Target, a PilZ domain-containing protein from Gammaproteobacteria: MNDFSEKRSFYRMAVNGPVKFRVNGDSAVSTGSVLNLSSSGLLIASEQEVPVNSSMTVQITPTQAITPPLTAQVEVVRNEPDSSVGNRIACRIIKLLADDEAGPGFP

Starting antibody Fv, numbered sequentially along each chain: VH: QVQLVQSGAELKKPGSSVKVSCKASGYTFTNHYINWVKQAPGQGLEWIGRIYAGNGETHYNQDFKDKATLTVDKSTNTAYMELSSLRSEDTAVYYCARDRSNFFADWGQGTLVTVSS VL: DIQMTQSPSTLSASVGDRVTITCKASENVIIALSWYQQKPGKAPKLLIYGADELHTGVPSRFSGSGSGTDFTLTISSLQPDDFATYYCGQSFFYPFTFGQGTKVEVK

A model of the two together, with the target as the first chain:
């Protein structure tokens, strides 16, 4: 049935959705969307620019109930401006968090 | 100290139903999902579904959608699982478990449901 | 549904041995992988969550590693209390699924 490409397509569809994030130390919660989620990390689209090496809390709420909501601590490894999506923010996932570990503004 | 205390063993006839309770203590009940897991004799673990205690939102394994019904009573900090139209293959130990970010941190002691004619 | 395949199904070992159990997911589950220990007549107990995070109260001889599809549970020096059945479980995709179990028994 599916080759490796098709599996990646199903994976992206399953994890698509809005993301909320807060840079640690900030009071503001920013929004964006998931572009990709893999074993190597999380790629977010957002109007918010985030400096490299920022530590932040993210919460992904899938648009389809194929996957549960996901809360994680991440580290920003790259932020690249993109004219279509604002910024492409590449993150390394440090650990999964319980919902009650996320801090103010989540959920 | 988080605890989940389940109701006692049940002996049931085919075609009947059973309601298993899971009373939670030691944490804020309404902030977490309760999961239900089946373990048939000599077998592994099978996820039935989960319910968010705060608002009653449920997610079911499709294999159990017509078998199990999950509810909560917030006033007593108790989750329930009802199994309907019992058959011999429903004989198993049923566990409740509190999840934290989708991992099952705390488990009840299990409830044996035996279905025999 | 995501299949979780554990190896080996049964493992004979002596106190003091280094024990390694593997778990392979049929799809990428990122780090949403947990390990559970179960003794006869008892409920499972969480050992490892998020692939490599040690749950509170679990002895440091237990460790986890891996991401994506390939995961490992290691017991660095097996103790008498560690003879049990071990399950991996993924919680990235609905329905949540478990491996078939690995029984660690006295050699």
């Amino acid at each position: 049935m599916n080759d490796f490409s098709e599996k990646r397509s199903f994976y992206r569809m399953a994890v698509n959705g809005p993301v909320k994030f807060r840079v640690n130390g900030d009071s503001a919660v920013s929004t964006g969307s998931v572009l990709n989620l893999s074993s190597s990390g999380l790629l977010i689209a957002s109007e918010q620019e985030v400096p490299v090496n920022s530590s932040m809390t993210v919460q992904i709420t899938p648009t389809q109930a194929i996957t549960p909501p996901l809360t994680a601590q991440v580290e920003v490894v790259r932020n690249e401006p993109d004219s279509s999506v604002g910024n492409r923010i590449a993150c390394r996932i440090i650990k999964l968090l319980a919902d009650d570990e996320a801090g103010p503004g989540f959920p | 100290q988080v605890q989940l205390v389940q109701s006692g063993a049940e002996l049931k006839k085919p075609g009947s139903s059973v309601k298993v309770s899971c009373k939670a203590s030691g944490y804020t009940f309404t902030n977490h999902y309760i999961n239900w897991v089946k373990q048939a004799p000599g077998q592994g673990l099978e996820w039935i579904g989960r319910i968010y205690a705060g608002n009653g939102e449920t997610h079911y394994n499709q294999d159990f959608k017509d078998k199990a019904t999950l509810t909560v009573d917030k006033s007593t900090n108790t989750a329930y699982m009802e199994l309907s139209s019992l058959r011999s293959e429903d004989t198993a130990v049923y566990y409740c478990a509190r999840d934290r970010s989708n991992f099952f941190a705390d488990w009840g002691q299990g409830t044996l449901v035996t279905v025999s004619s | 549904d995501i299949q979780m395949t554990q190896s080996p199904s049964t493992l004979s070992a002596s106190v003091g041995d280094r024990v390694t159990i593997t778990c392979k997911a049929s799809e990428n589950v990122i780090i949403a992988l947990s390990w559970y220990q179960q003794k006869p007549g008892k409920a499972p107990k969480l050992l490892i969550y998020g692939a490599d995070e040690l749950h509170t109260g679990v002895p440091s001889r237990f460790s986890g590693s891996g991401s994506g599809t390939d995961f490992t549970l290691t017991i660095s020096s097996l103790q008498p209390d560690d003879f049990a059945t071990y399950y991996c479980g993924q919680s990235f995709f609905y329905p949540f699924t478990f491996g078939q179990g690995t029984k660690v028994e006295v050699k």

All structures and binding changes here were computed, not measured, with each variant judged by a prediction model's score for its interface.

## Variant 1: light 49 and 50

Light Tyr49Ile with light Gly50Asp was predicted to impair binding severely. Framework Tyr49 and CDR-L2 Gly50 had both only grazed the target's Leu96, and the variant could not be placed reliably. A carboxylate beside a leucine may have been costly, but the sparse original contacts did not explain so large a loss.

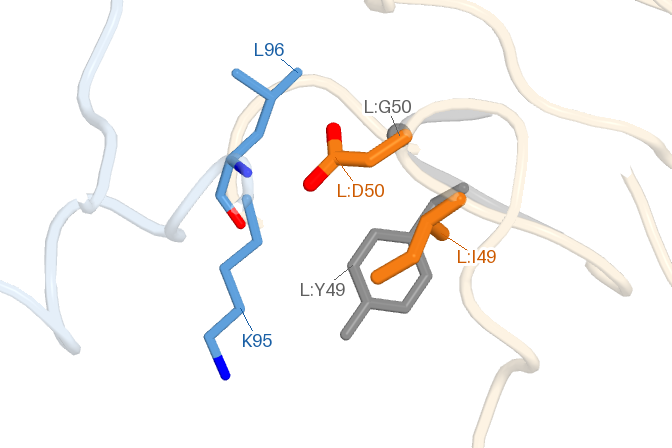
Light Tyr49Ile and Gly50Asp overlaid on the parent's pose near target Lys95 and Leu96, with old side chains gray, new ones orange and target residues blue. In every panel, a dashed line is a polar contact in that particular model; some don't hold up in repeat predictions, and the text doesn't count them.

## Variant 2: heavy 31 and 101

The modelled interface improved with heavy Asn31Asp and heavy Ser101Gly. Asn31 in CDR-H1 had no lasting contact, while Asp31 brushed the target's Asp99. In CDR-H3, Ser101 had hydrogen-bonded to the backbone of target Leu97 and rested on Ala98; glycine only skimmed Leu97 and Asp99.

Its neighbors gained, however: heavy Arg100 formed a backbone hydrogen bond with target Asp99, and heavy Phe103 met Ala98. Glycine may have let the loop settle closer, even though this brought heavy Asp99 near the like-charged target Asp99. Neither swap was tested alone, and both were carried into the new parent.

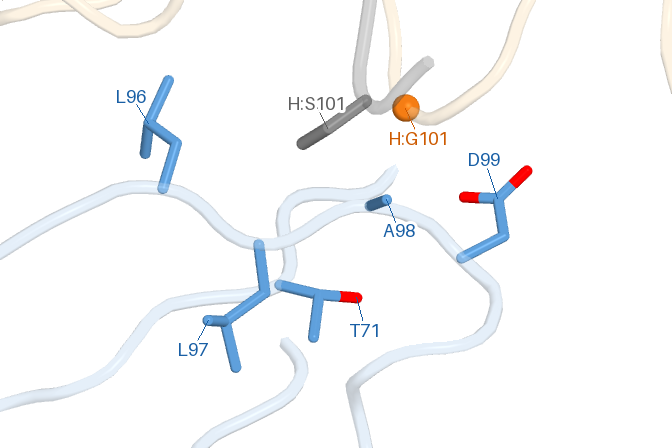
Heavy Ser101Gly beside target Leu97, Ala98 and Asp99.

## Variant 3: light 91 and 94

With light Ser91Tyr and light Tyr94Val, both in CDR-L3, the design ranked far worse. Ser91 had sat at the edge of target Pro68, while Tyr94 had covered the loop from Ala65 to Pro68 and shared a backbone hydrogen bond with Ile66. No dependable pose emerged. Valine probably covered too little of that loop, and the new tyrosine may have crowded it.

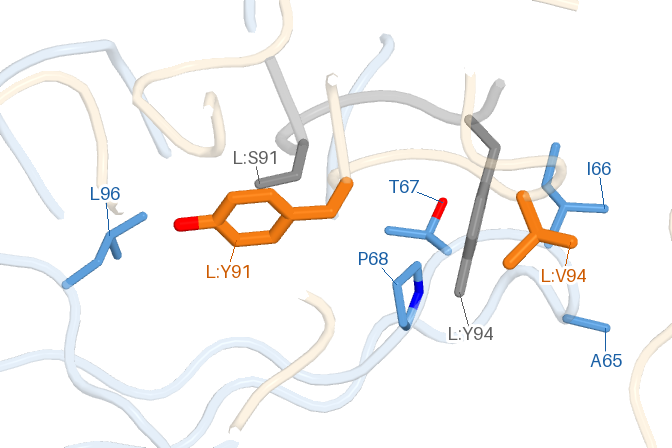
Light Ser91Tyr and Tyr94Val with target residues Ala65 to Pro68.

## Variant 4: heavy 100 and 101

Heavy Arg100Asp plus heavy Gly101Ile was expected to give a much weaker binder. Arg100 had lain against target Ala98, bonded to the Asp99 backbone and formed a salt bridge with Asp100. The variant's placement was uncertain. Plausibly, aspartate was repelled by this acidic stretch, while branched isoleucine restricted the loop where glycine had left it free.

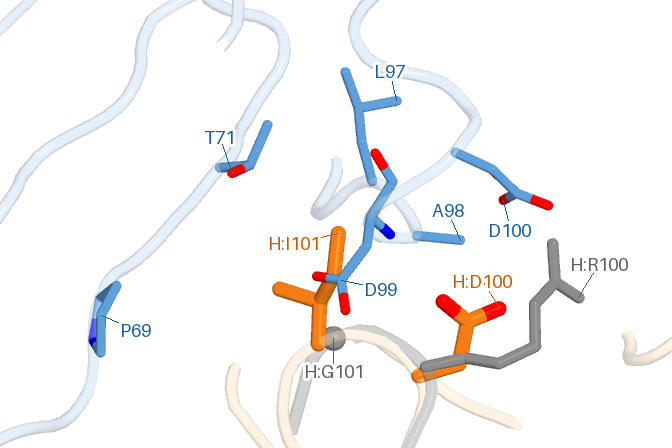
Heavy Arg100Asp and Gly101Ile overlaid on the parent's pose near target Leu97 to Asp100.

## Variant 5: heavy 101 and light 92

Combining heavy Gly101His and light Phe92Ser proved greatly inferior by the score. Phe92 in CDR-L3 had nestled against target Val15, Leu37 and Thr67, a largely nonpolar patch that a small, polar serine would fill poorly. Histidine also added bulk near target Leu97 and Asp99. The model found no convincing arrangement, and either swap could have been responsible.

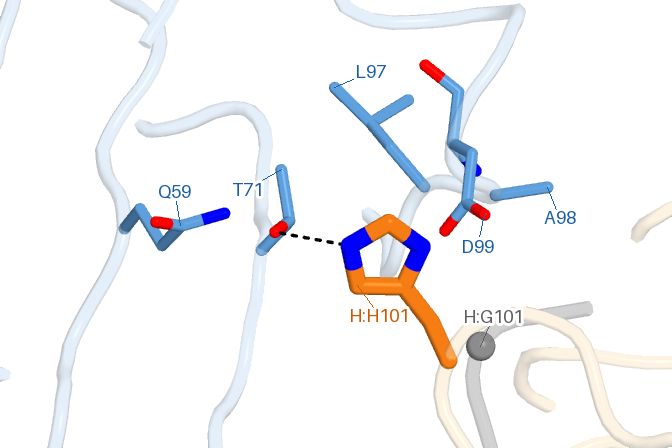
Heavy Gly101His near target Thr71, Leu97 and Asp99.

## Variant 6: light 28 and 93

Light Asn28Arg and light Phe93Gln together ranked worse than the parent. In CDR-L1, Asn28 had touched target Tyr11 and hydrogen-bonded to it through its own backbone; arginine bonded to the Leu37 backbone instead. Phe93 had spanned target Phe10, Tyr11, Ile66 and Thr67, but glutamine kept only Ile66, suggesting that a broad ring suited this site. A salt bridge from light Glu27 to target Lys7 also disappeared, as did heavy Arg100's backbone bond.

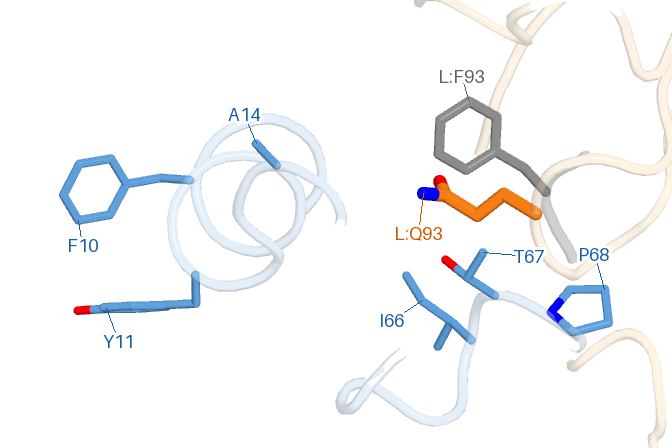
Light Phe93Gln among target Phe10, Tyr11, Ile66 and Thr67.

## Variant 7: heavy 50 and 102

The modelled interface deteriorated sharply under heavy Arg50Tyr and heavy Asn102Leu. Arg50 in CDR-H2 had just reached target Pro68 and Pro69. Asn102 in CDR-H3 had leaned on Pro68 and hydrogen-bonded to the Pro69 backbone. Leucine's side chain cannot make that bond, which may partly explain why no trustworthy pose was found.

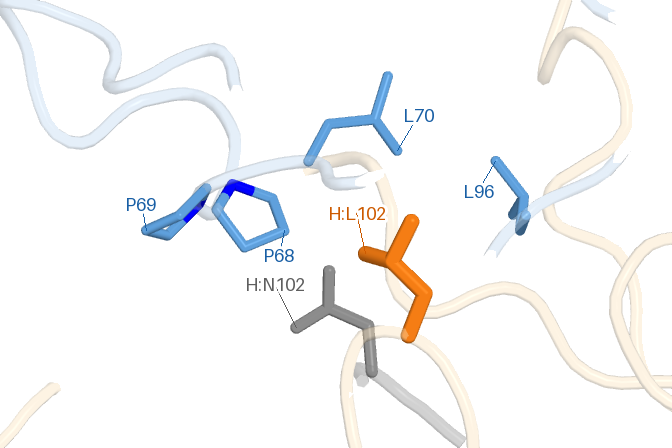
Heavy Asn102Leu overlaid on the parent's pose beside target Pro68 and Pro69.

## Variant 8: heavy 101 and light 32

Heavy Gly101Phe with light Ala32Pro was predicted to impair binding. Phenylalanine reached well beyond glycine, contacting target Thr71, Leu97 to Asp99, Ala102 and Pro107, and Pro32 in CDR-L1 sat more firmly on Leu96 than alanine had. Yet heavy Arg100 lost its Ala98 contact and its backbone bond to target Asp99. The added packing seemed to come at the expense of the loop's existing fit.

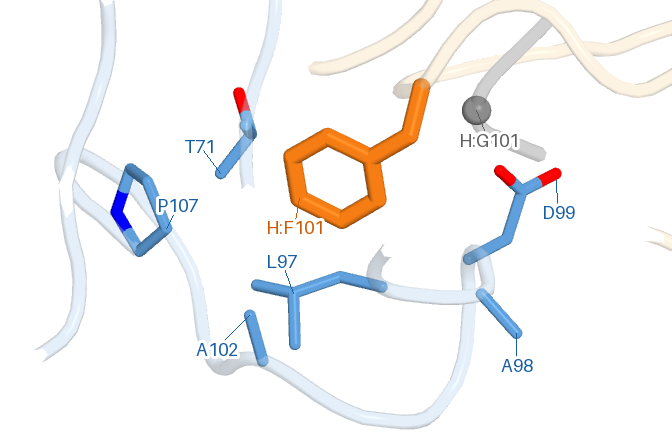
Heavy Gly101Phe with target Thr71, Leu97 to Asp99, Ala102 and Pro107.

## Variant 9: heavy 50 and light 31

A far weaker binder was expected from heavy Arg50Tyr paired with light Ile31Phe. Ile31 in CDR-L1 had rested on target Lys95 and Leu96, where a rigid ring may have been too large. The variant gave no credible pose, but neither had the other variant carrying heavy Tyr50 near the target's prolines, so the cause remained open.

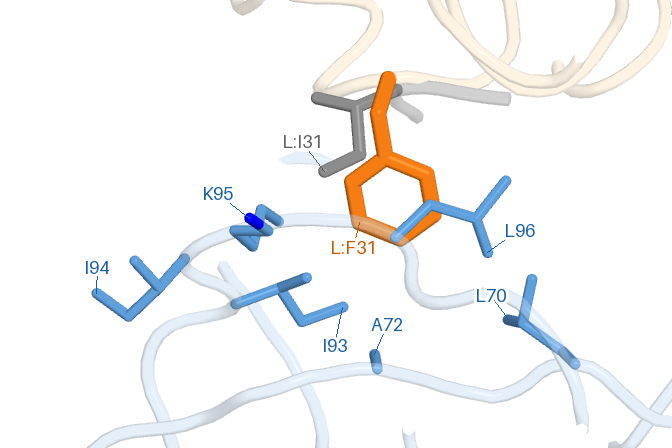
Light Ile31Phe against target Ile93 to Leu96.

## Variant 10: heavy 100 and light 30

Heavy Arg100Asp, this time with light Ile30Leu, ranked far below the parent. Ile30 in CDR-L1 had contacted target Ser38, and leucine changed its shape without changing its greasy character. Losing the salt bridge to target Asp100 was the more obvious chemical cost, although the complex was too uncertain to apportion the effect.

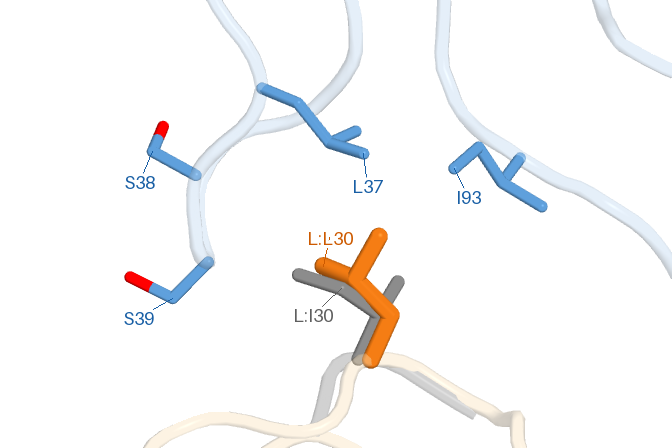
Light Ile30Leu overlaid on the parent's pose near target Leu37, Ser38 and Ser39.

## Variant 11: light 49 and 93

Light Tyr49Arg together with light Phe93Tyr was superior by the score. Tyr49 had made only glancing contact with target Leu96 and Glu101, whereas arginine formed a salt bridge with Glu101, as heavy Arg100 now also did. Extra positive charge plausibly suited this acidic loop.

Tyr93 kept a ring against target Tyr11, Ile66 and Thr67, though it left Phe10. Light Ile2 and Glu27 closed in on Tyr11, while Glu27's bridge to Lys7 and light Asn28's bond to Tyr11 were lost. Both swaps entered the new parent.

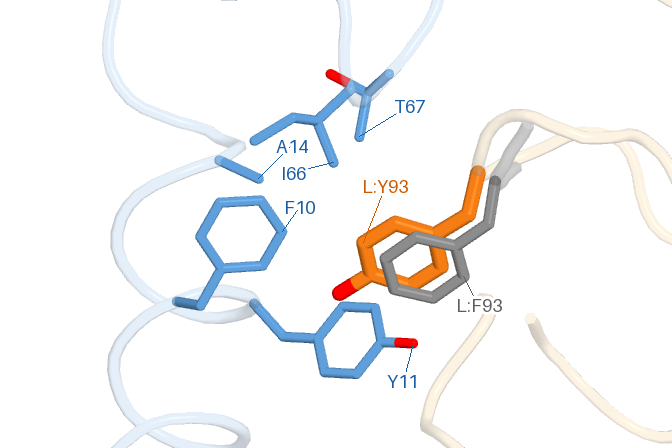
Light Phe93Tyr among target Tyr11, Ile66 and Thr67.

## Variant 12: light 92 and 93

After light Phe92Ala and light Tyr93His, the modelled interface deteriorated. Alanine gave up Phe92's hold on target Val15 and Leu37 and only brushed Met13, Thr67 and Pro68. Histidine met Met13 instead of Tyr11, Ile66 and Thr67, and light Ile2 and Glu27 also left Tyr11. New contacts from light Ile30 to target Ser39 and Leu70 apparently could not replace two large hydrophobic rings.

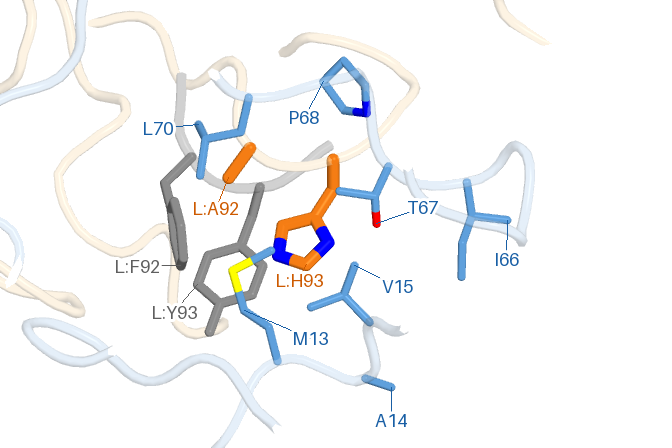
Light Phe92Ala and Tyr93His near target Met13, Val15, Ile66 and Thr67.

## Variant 13: heavy 100 and light 93

The pairing of heavy Arg100Asp and light Tyr93Phe was inferior by the score. Aspartate still touched target Ala98 and bonded to the Asp99 backbone, but the salt bridges to Asp100 and Glu101 gave way to like-charge contacts with Asp99 and Asp100. Phe93 kept Tyr11 and Thr67 but lost Ile66, and light Ile2 and Glu27 lost Tyr11. Charge repulsion likely contributed, despite new hydrogen bonds from heavy His32 and Gly101 to target Asp99.

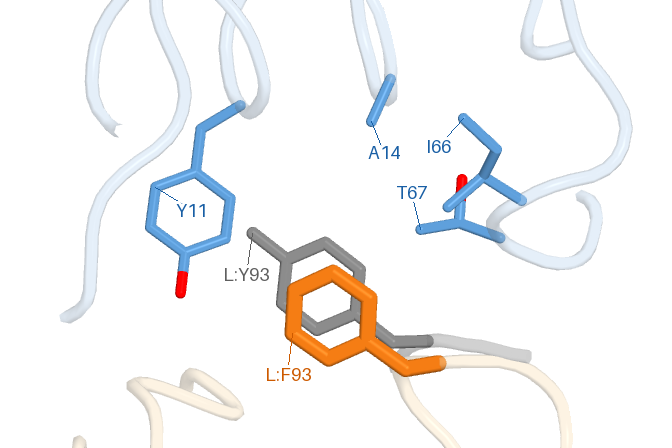
Light Tyr93Phe beside target Tyr11, Ile66 and Thr67.

## Variant 14: heavy 101 and light 49

Heavy Gly101Ser and light Arg49Tyr, both returns to starting residues, were predicted to impair binding greatly. Serine regained its bond to the target Leu97 backbone and its contact with Ala98, but heavy Phe103 lost Ala98. Tyrosine traded the Glu101 salt bridge for a faint touch on Leu96. With light Tyr93 still present, this suggested that heavy Gly101, light Arg49 or both accounted for much of the parent's advantage.

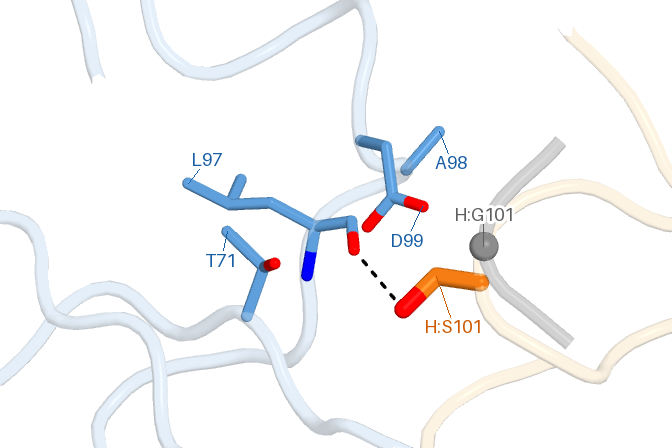
Heavy Gly101Ser beside target Leu97, Ala98 and Asp99.

## Variant 15: heavy 101 and light 31

Introducing heavy Gly101Arg and light Ile31Val gave a design that ranked much worse. Arginine lay against target Leu97 and Ala98 and formed a salt bridge with Asp99, all residues that glycine had merely grazed. Valine kept Leu96 but lost isoleucine's contacts with Ile93 and Lys95. The contacts alone did not account for the size of the drop; reduced strand coverage or a less flexible CDR-H3 may have outweighed the charge pairing.

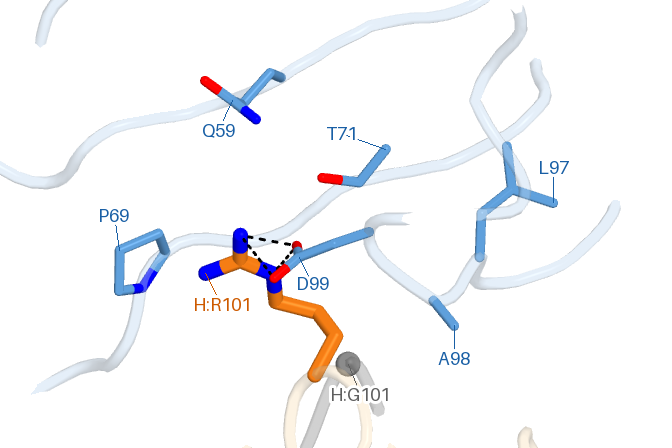
Heavy Gly101Arg near target Leu97, Ala98 and Asp99.

## Variant 16: light 27 and 28

Light Glu27Asp and light Asn28His left predicted binding essentially unchanged. The shorter aspartate lost Glu27's contact with target Tyr11, while histidine sat against Ser39 as asparagine had. This edge of CDR-L1 appeared tolerant, and the parent was retained.

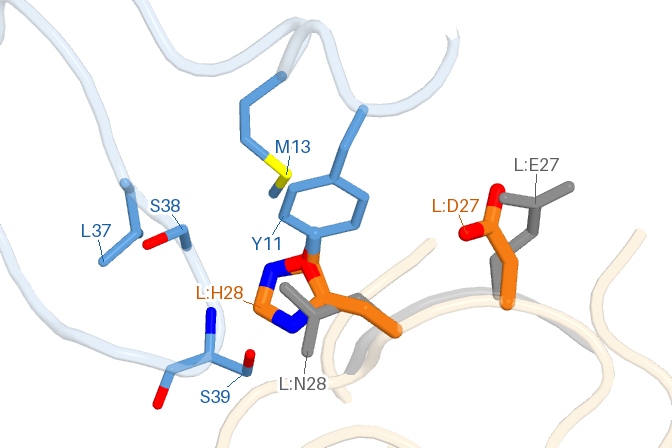
Light Glu27Asp and Asn28His near target Tyr11 and Ser39.

## Variant 17: heavy 102 and light 94

With heavy Asn102Trp and light Tyr94Leu, the design was expected to be a far weaker binder. Tryptophan contacted target Leu96, abandoning asparagine's contact with Pro68 and its bond to the Pro69 backbone. Leucine touched only Ile66, without the backbone bond or tyrosine's reach from Ala65 to Pro68. Light Tyr93 also lost Ile66, so both chains seemed to have loosened their grip on the same target loop.

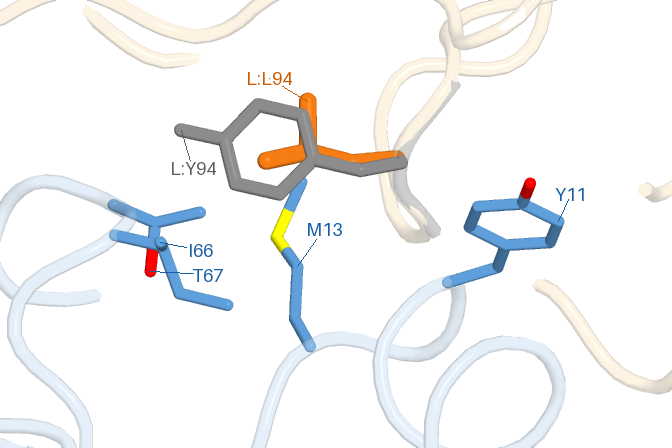
Light Tyr94Leu, with the parent overlaid on the new pose, near target Ile66 and Thr67.

## What the predictions favored

The best design was variant 11, which ranked far better than the start and had a confidently modelled interface. It carried heavy Asn31Asp and Ser101Gly with light Tyr49Arg and Phe93Tyr.

Final sequence: VH: QVQLVQSGAELKKPGSSVKVSCKASGYTFTDHYINWVKQAPGQGLEWIGRIYAGNGETHYNQDFKDKATLTVDKSTNTAYMELSSLRSEDTAVYYCARDRGNFFADWGQGTLVTVSS VL: DIQMTQSPSTLSASVGDRVTITCKASENVIIALSWYQQKPGKAPKLLIRGADELHTGVPSRFSGSGSGTDFTLTISSLQPDDFATYYCGQSFYYPFTFGQGTKVEVK

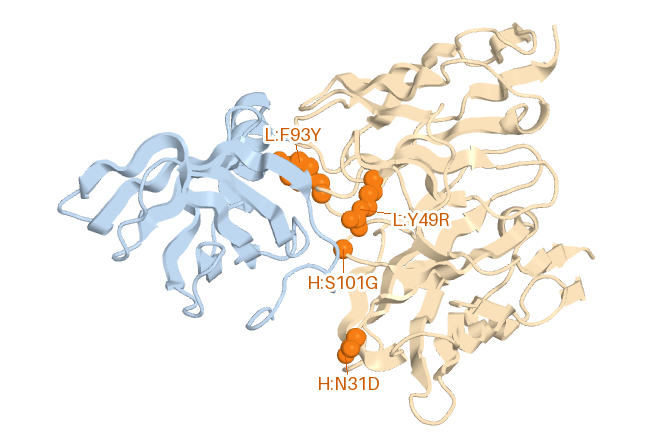
The final complex, with the target pale blue, the binder pale orange and side chains that differ from the start as orange spheres.

Because swaps came in pairs, each position's preference was an inference. The predictions favored large aromatics in CDR-L3: light Phe92 on target Val15 and Leu37, Tyr93 on Tyr11, Ile66 and Thr67, and Tyr94 along Ala65 to Pro68. Light Phe96 and heavy Asn102 also met Pro68, with the asparagine's amide bonding to the Pro69 backbone. Light Ile31 supplied a medium-sized hydrophobic side chain for target Ile93, Lys95 and Leu96.

At the target's acidic Asp100 and Glu101, the predictions favored arginines at heavy 100 and light 49, with glycine at heavy 101. They argued against an acid at heavy 100, smaller side chains at light 92 to 94, and hydrophobic replacements for heavy Asn102. Every variant that replaced heavy Gly101 ranked worse, even when the new side chain added contacts.